# Reshaping a nanobody against an AP2/ERF domain protein

The starting design is a 122-residue nanobody that lies across the strands of an AP2/ERF domain-containing protein from Methanotrichaceae. Its CDR2 and CDR3 loops make most of the contacts, setting hydrophobic side chains against aromatic ones and acidic side chains against basic ones.

Target sequence: MKSIHRTASGRKAKELRAEARAWRNEARKIRAAAPMLEPAARLREEEAQRLEGEALEALKEARLEAVTIYLGDVEKTTAKGTKTYRYYFASWKVGDRVVNKYIGSPRKMTPEEATAKARELKRQDLGLRPEGEN

Starting nanobody: QVQLQESGGGLVQAGGSLRLSCAASGNIFSISWMGWYRQAPGKERELVAGIFIDDDTDYADSVKGRFTISRDNAKNTVYLQMNSLKPEDTAVYYCAVDVFLDGPGITYEEYWGQGTQVTVSS

Co-folded model of the target and the binder:
Amino acid sequence: MKSIHRTASGRKAKELRAEARAWRNEARKIRAAAPMLEPAARLREEEAQRLEGEALEALKEARLEAVTIYLGDVEKTTAKGTKTYRYYFASWKVGDRVVNKYIGSPRKMTPEEATAKARELKRQDLGLRPEGEN
Amino acid sequence: QVQLQESGGGLVQAGGSLRLSCAASGNIFSISWMGWYRQAPGKERELVAGIFIDDDTDYADSVKGRFTISRDNAKNTVYLQMNSLKPEDTAVYYCAVDVFLDGPGITYEEYWGQGTQVTVSS
């Protein structure tokens, strides 16, 4: 399973949180040095809150980017006996249950295509907005 | 949930041809296999032909060379072309699909059509 910290969106979230911490440190220094400058400290905290919100959104996207596919064995009784086929699957939680989702055949798609499909299906299951927004 | 709509059955003389159709709708992404079974009066239902999502096909020995299964991906429809029909091909033909279920593990469920009568007279 791919760690969310190793995704592009996970790295963005880490950067945004580091920046938010810097703004909170500035607010703390202002209050310590000059309590009458409370409005200036508040502005720094508001910027930190905005960046923390952006980091939260980036973490949601990082969870989708961390999706991992696998090959699962499937048995089917045929006219000539039982055959084993292998297909791409992915799994994730929906609420408190784990779902295993059929993705496709390795004879018809690459691992990269299967990963993209899995992300799309995960986004749909979790009610997140469609990929491609800015 | 998958819905199946069968068509194409009927009465035909021995040596003739028919083409059965089965259109699938609903959660079609989860279909891994589509195919045809048949059941003659007083006999067990038997697999006739199937096609996997990767286009691998499977035929009962009794129909090889005479029947051809194919699919139209744009319509999510599977066809059974039945040539050189014999009286012993007389049966109700059922469309069936395997649908993967969401949940723990890798499991699937079979869905069945209503059946269409094929009668081959001597």

Every structure and binding effect described here is computed, not measured. Numbering runs sequentially along each chain, without an antibody scheme. Each mutant makes its swaps in the incumbent, the best nanobody so far.

## Mutant 1: p.Asp98Leu

In CDR3, Asp98 forms a salt bridge with target Lys76. Is p.Asp98Leu a gain, a loss or neutral for predicted binding?

A large loss. No reliable pose emerges, and the starting design stays. Leucine cannot pair with a charge, so the swap probably leaves the target lysine uncompensated within the interface.

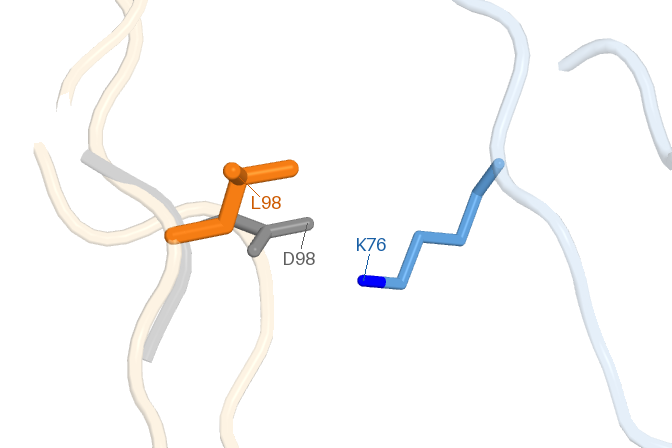
The p.Asp98Leu swap is overlaid on the earlier pose near target Lys76, with the old side chain gray, the new one orange and the target blue. Each close-up shows one of several predicted models, with close polar atoms joined by dashes; some don't hold up in repeat predictions, and the text doesn't count them.

## Mutant 2: p.Ile53Arg

Ile53 in CDR2 rests against target Tyr87. Does predicted binding rise after p.Ile53Arg?

No, it falls steeply, and the nanobody cannot be placed with confidence. A long, charged side chain likely suits neither the aromatic contact nor a surface already rich in positive charge.

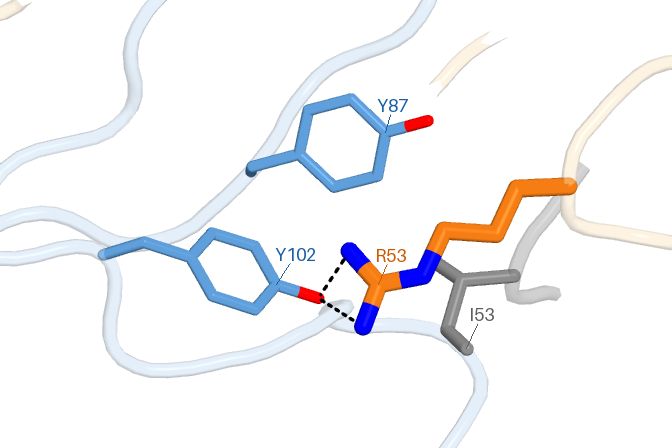
The p.Ile53Arg swap is shown with target Tyr87 and Tyr102.

## Mutant 3: p.Ile53Val and p.Thr57Ile

Ile53 touches target Tyr87, while Thr57, also in CDR2, has no lasting contact. Will p.Ile53Val with p.Thr57Ile let the binder engage the target more strongly?

Yes, more strongly in the prediction, and this mutant becomes the incumbent. Val53 keeps the contact with target Tyr87, and Ile57 still has no steady partner. The contacts do not explain the gain, and neither swap can be credited alone.

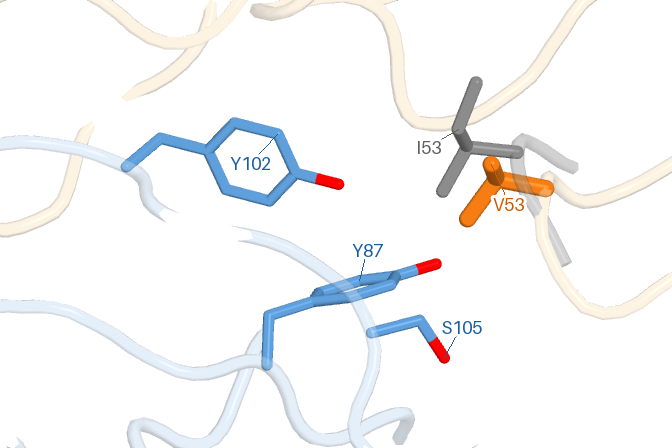
The p.Ile53Val swap appears beside target Tyr87, Tyr102 and Ser105.

## Mutant 4: p.Ser32Gln and p.Asp54Tyr

Ser32 in CDR1 meets target Tyr87, and Asp54 in CDR2 forms a salt bridge with target Arg107. In what direction, if any, would p.Ser32Gln with p.Asp54Tyr move binding?

Sharply downward, as computed, with no dependable pose. Removing an acid beside a basic target loop may hurt, though the glutamine could also contribute.

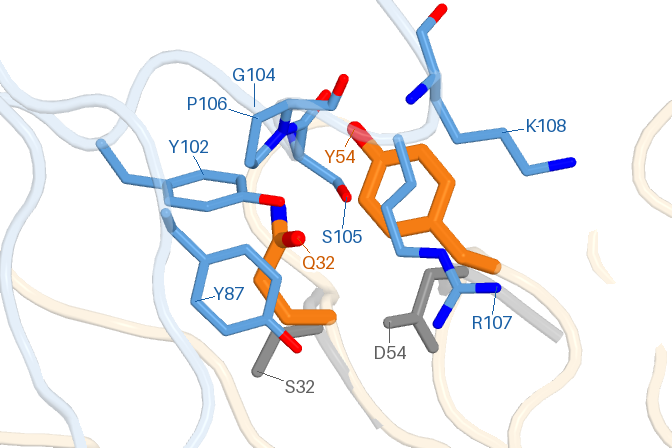
The p.Ser32Gln and p.Asp54Tyr swaps are overlaid on the earlier pose near target Tyr87, Arg107 and Lys108.

## Mutant 5: p.Phe29Leu and p.Ile106Asp

Phe29 in CDR1 grazes target Tyr102, and Ile106 in CDR3 covers target Tyr70, Gly72 and Phe89. If the incumbent acquired p.Phe29Leu and p.Ile106Asp, which way would binding move?

Far downward, the prediction says, and no convincing pose remains. Pressing a carboxylate onto a largely nonpolar patch is a plausible cause, but the swaps are not tested separately.

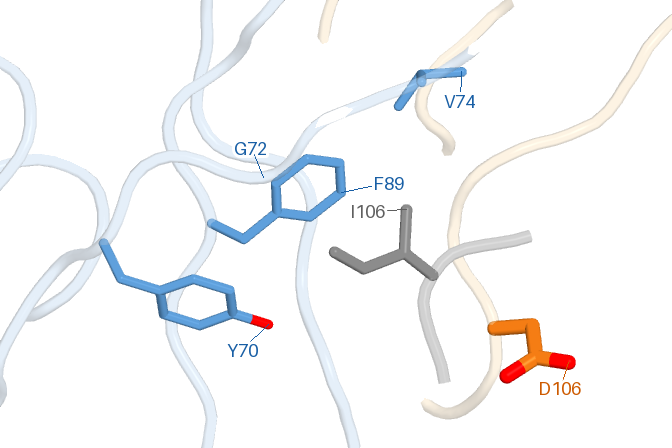
The p.Ile106Asp swap is overlaid on the earlier pose near target Tyr70, Gly72 and Phe89.

## Mutant 6: p.Ser32Phe

The small Ser32 touches only target Tyr87. Is p.Ser32Phe a gain, a loss or neutral for binding?

A predicted gain, so Phe32 joins Val53 and Ile57 in the incumbent. Its ring reaches target Val74 and Lys76 as well as Tyr87, probably filling space that serine leaves open. Elsewhere, binder Asp54 picks up contact with target Lys108, while binder Glu110 loses its salt bridge to target Lys76.

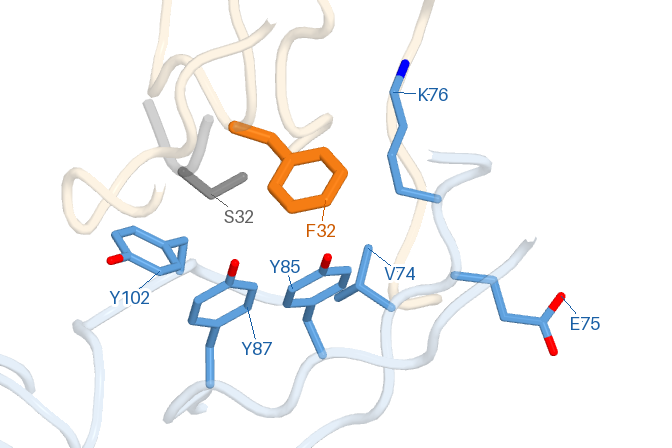
The p.Ser32Phe swap is shown among target Val74, Lys76 and Tyr87.

## Mutant 7: p.Tyr59Ile

Tyr59 in CDR2 only brushes target Ala79 and Lys80. Does predicted binding rise after p.Tyr59Ile?

No, it stays about flat, and the incumbent stands. Ile59 keeps a faint contact with target Ala79, suggesting that this position is too peripheral to matter much.

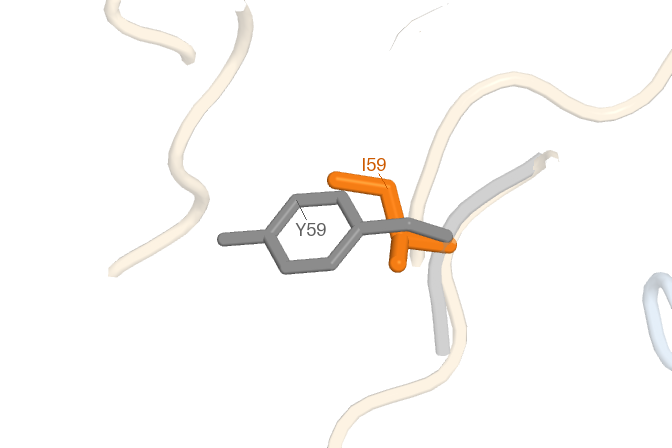
The p.Tyr59Ile swap is shown with no target residue near enough to draw.

## Mutant 8: p.Phe32Tyr and p.Phe52Leu

Phe32 lies against target Val74, Lys76 and Tyr87, and Phe52 in CDR2 against target Lys76 and Tyr85. Will p.Phe32Tyr with p.Phe52Leu let the binder engage more strongly?

No, less strongly in the model. Tyr32 retains only target Val74, and Leu52 only target Tyr85. Thinner packing around target Lys76 and Tyr87 may explain the loss, although this pair alone cannot show which swap is responsible.

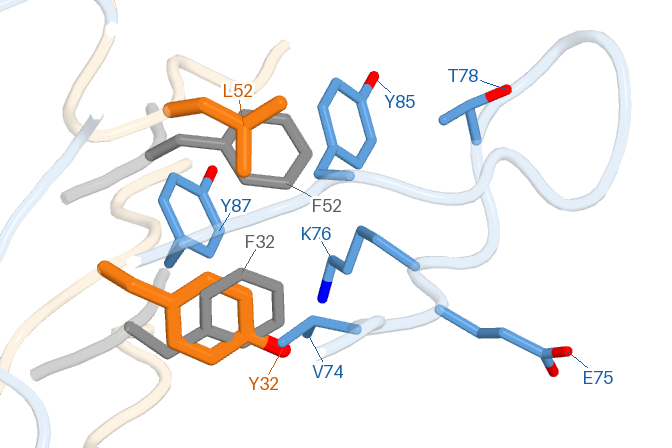
The p.Phe32Tyr and p.Phe52Leu swaps appear with target Val74, Lys76, Tyr85 and Tyr87.

## Mutant 9: p.Tyr59Phe and p.Tyr108Arg

Tyr59 skims target Ala79 and Lys80, while Tyr108 in CDR3 touches target Val74 and hydrogen-bonds to the backbone of target Glu75. In what direction, if any, would p.Tyr59Phe with p.Tyr108Arg move binding?

Neither way: predicted binding stays put, as does the incumbent. Phe59 remains marginal, and Arg108 preserves both contacts of the tyrosine it replaces. It also brings positive charge near target Lys76, perhaps offset by that lysine's restored salt bridge with binder Glu110.

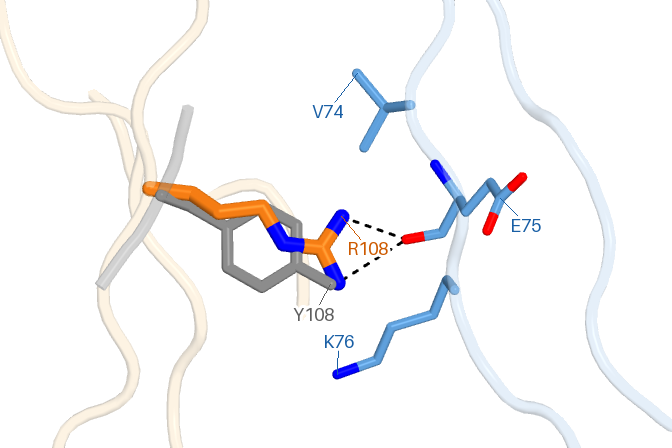
The p.Tyr108Arg swap is shown beside target Val74, Glu75 and Lys76.

## Mutant 10: p.Phe52Trp

Phe52 sits against target Lys76 and Tyr85. Supposing the incumbent took on p.Phe52Trp, which way would binding move?

Downward, by a wide predicted margin, with no trustworthy pose. Tryptophan is still aromatic, so the likely trouble is that its larger double ring does not fit.

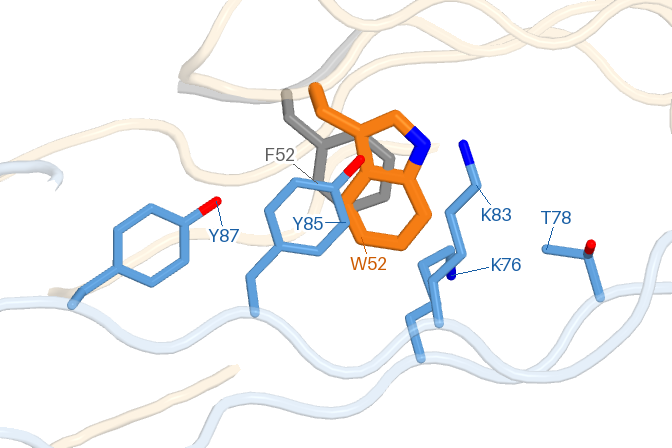
The p.Phe52Trp swap appears with target Lys76, Thr78 and Tyr85.

## Mutant 11: p.Asp54Trp

Asp54 now hydrogen-bonds to target Ser105 and touches target Lys108. Is p.Asp54Trp a gain, a loss or neutral for binding?

A predicted loss. Trp54 touches both residues but gives up the hydrogen bond, and binder Asp55 moves its salt bridge from target Lys108 to Arg107. This polar, basic loop seems to prefer a small acid to a bulky ring.

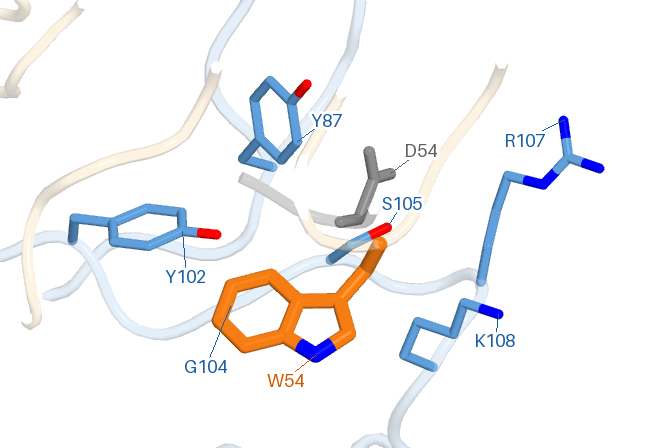
The p.Asp54Trp swap is shown near target Ser105, Arg107 and Lys108.

## Mutant 12: p.Trp33Gly and p.Phe100Tyr

Trp33 in CDR1 leans on target Lys76, and Phe100 in CDR3 nestles among target Val74, Tyr87, Phe89 and Tyr102. Does predicted binding rise after p.Trp33Gly with p.Phe100Tyr?

No, it falls a long way, and the pose becomes uncertain. Glycine removes a broad packing surface, while tyrosine adds a hydroxyl to a hydrophobic cluster. Either or both could be to blame.

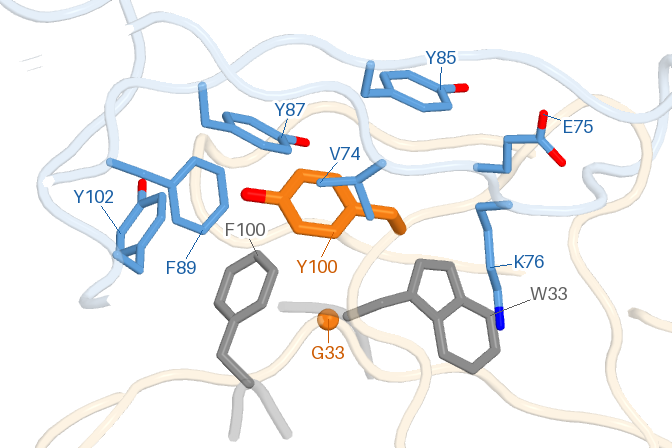
The p.Trp33Gly and p.Phe100Tyr swaps are overlaid on the earlier pose near target Lys76, Tyr87, Phe89 and Tyr102.

## Mutant 13: p.Phe29Trp and p.Phe52Val

Phe29 hardly reaches target Tyr102, whereas Phe52 contacts target Lys76 and Tyr85. Will p.Phe29Trp with p.Phe52Val let the binder engage more strongly?

No, about as strongly by prediction, so neither swap is kept. Trp29 reaches target Lys101 and Leu121, while Val52 holds only target Tyr85. Gained and lost packing may cancel, or both changes may matter little.

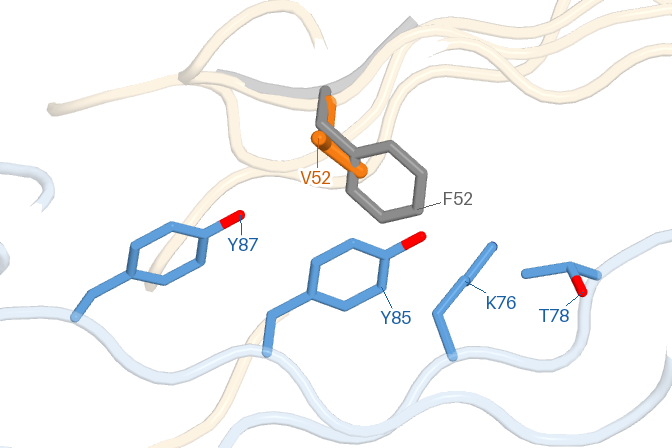
The p.Phe52Val swap is shown with target Lys76, Tyr85 and Tyr87.

## Mutant 14: p.Phe32Ile and p.Gly103His

Phe32 spans target Val74, Lys76 and Tyr87, and the backbone of Gly103 in CDR3 hydrogen-bonds with target Asn100. In what direction, if any, would p.Phe32Ile with p.Gly103His move binding?

Steeply downward in the model, leaving no credible pose. Glycine permits backbone shapes that histidine disfavors, and isoleucine cannot copy a flat ring. The effects of the two swaps cannot be separated.

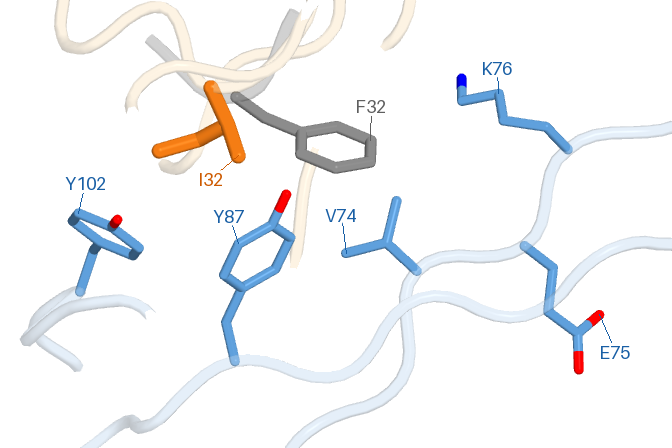
The p.Phe32Ile swap appears among target Val74, Lys76 and Tyr87.

## Mutant 15: p.Phe32Leu and p.Gly105Ser

Phe32 contacts target Val74, Lys76 and Tyr87, while Gly105 in CDR3 just grazes target Asn100. If the incumbent acquired p.Phe32Leu and p.Gly105Ser, where would binding go?

Probably nowhere: the prediction is about flat, and the incumbent remains. Leu32 keeps target Val74 and Tyr87, and Ser105 stays marginal. Leucine apparently supplies much of the ring's nonpolar packing, at least in this pairing.

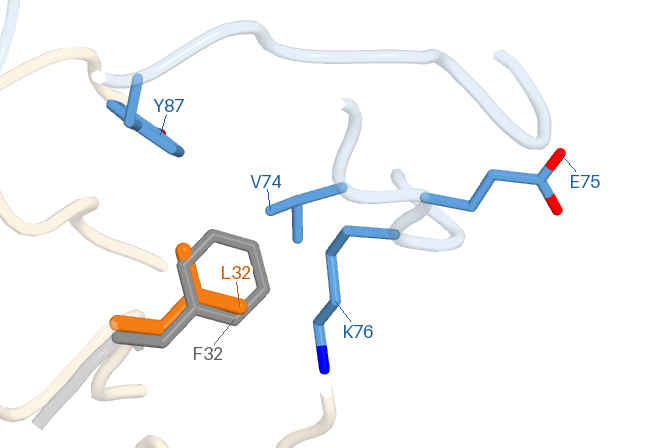
The p.Phe32Leu swap is shown beside target Val74, Lys76 and Tyr87.

## Mutant 16: p.Phe52Leu

Phe52 rests on target Lys76 and Tyr85. Is p.Phe52Leu alone a gain, a loss or neutral for binding?

Neutral, as computed, and it is not carried forward. Leu52 keeps only target Tyr85, so a ring seems optional here. This points to p.Phe32Tyr, alone or in combination, as the source of the loss in mutant 8.

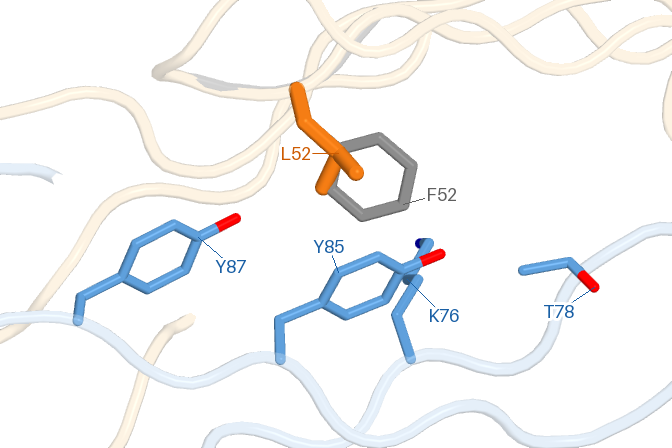
The p.Phe52Leu swap appears near target Lys76, Thr78 and Tyr85.

## Mutant 17: p.Phe52Val and p.Phe100Leu

Phe52 touches target Lys76 and Tyr85, and Phe100 touches target Val74, Tyr87, Phe89 and Tyr102. Does predicted binding rise after p.Phe52Val with p.Phe100Leu?

No, it stays roughly level, and the incumbent holds. The pose shifts, however: Val52 now meets target Tyr87 and Tyr102, and Leu100 meets target Phe89, Asn100 and Lys101. Repositioning may compensate for the smaller side chains, so leucine need not be equivalent in the original pose.

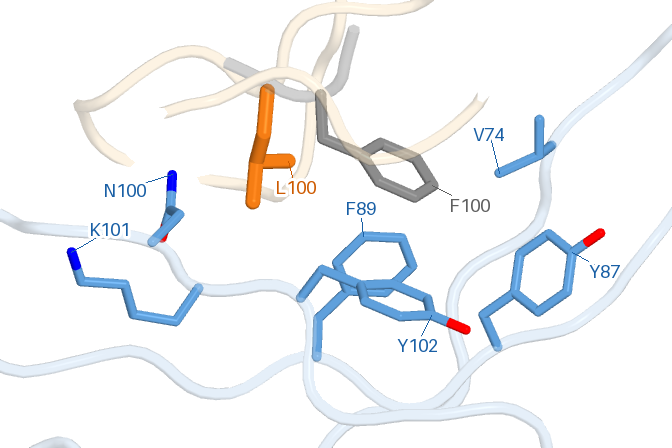
The p.Phe100Leu swap is shown with target Phe89, Asn100, Lys101 and Tyr102.

## Mutant 18: p.Phe100Ile

Phe100 bridges target Val74, Tyr87, Phe89 and Tyr102. Will p.Phe100Ile let the binder engage more strongly?

No, less strongly in the prediction. Ile100 keeps target Phe89 and Tyr102 but misses the others, and binder Asp54 loses its hydrogen bond to target Ser105. Without a compensating shift in pose, a smaller, branched side chain probably covers too little of the patch.

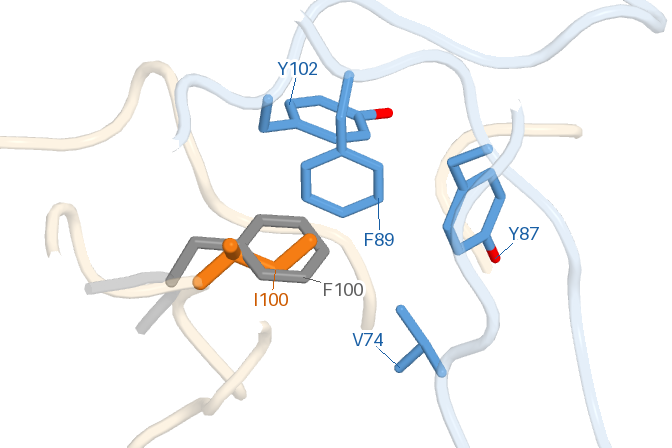
The p.Phe100Ile swap appears among target Val74, Tyr87, Phe89 and Tyr102.

## The resulting design

The best design is mutant 6, which carries p.Ser32Phe, p.Ile53Val and p.Thr57Ile. It is predicted to bind far better than the starting nanobody, with moderate confidence in the modelled interface.

Final nanobody: QVQLQESGGGLVQAGGSLRLSCAASGNIFSIFWMGWYRQAPGKERELVAGIFVDDDIDYADSVKGRFTISRDNAKNTVYLQMNSLKPEDTAVYYCAVDVFLDGPGITYEEYWGQGTQVTVSS

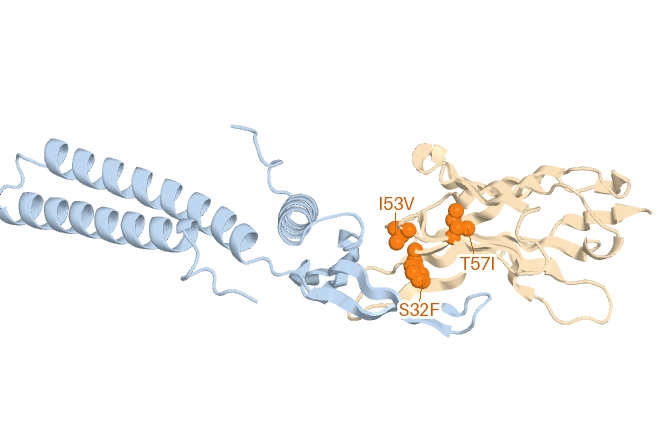
The whole final complex shows the target in pale blue, the binder in pale orange and the side chains that differ from the start as orange spheres.

## What this target wants from a binder

The predictions favor hydrophobic cover over target Val74, Tyr87, Phe89 and Tyr102. On the binder, that means phenylalanine at 32 and 100, a compact nonpolar residue such as valine at 53, and probably isoleucine at 106. Leucine is tolerated at 32 or 100 in the pairings tried, at 100 with a shifted pose. Binder position 52 accepts phenylalanine or a smaller nonpolar side chain against target Tyr85.

Around this core, the predictions favor acids facing the target's positive charges, most clearly binder Asp98 at target Lys76 and binder Asp54 beside target Ser105 and Lys108. Binder Trp33 and Gly103 look worth keeping, though that evidence comes only from paired swaps. Binder position 59 is forgiving.

They disfavor leucine at binder position 98, arginine at 53, and tryptophan at 52 or 54. Less certainly, they also argue against tyrosine at 32 and an acid at 106.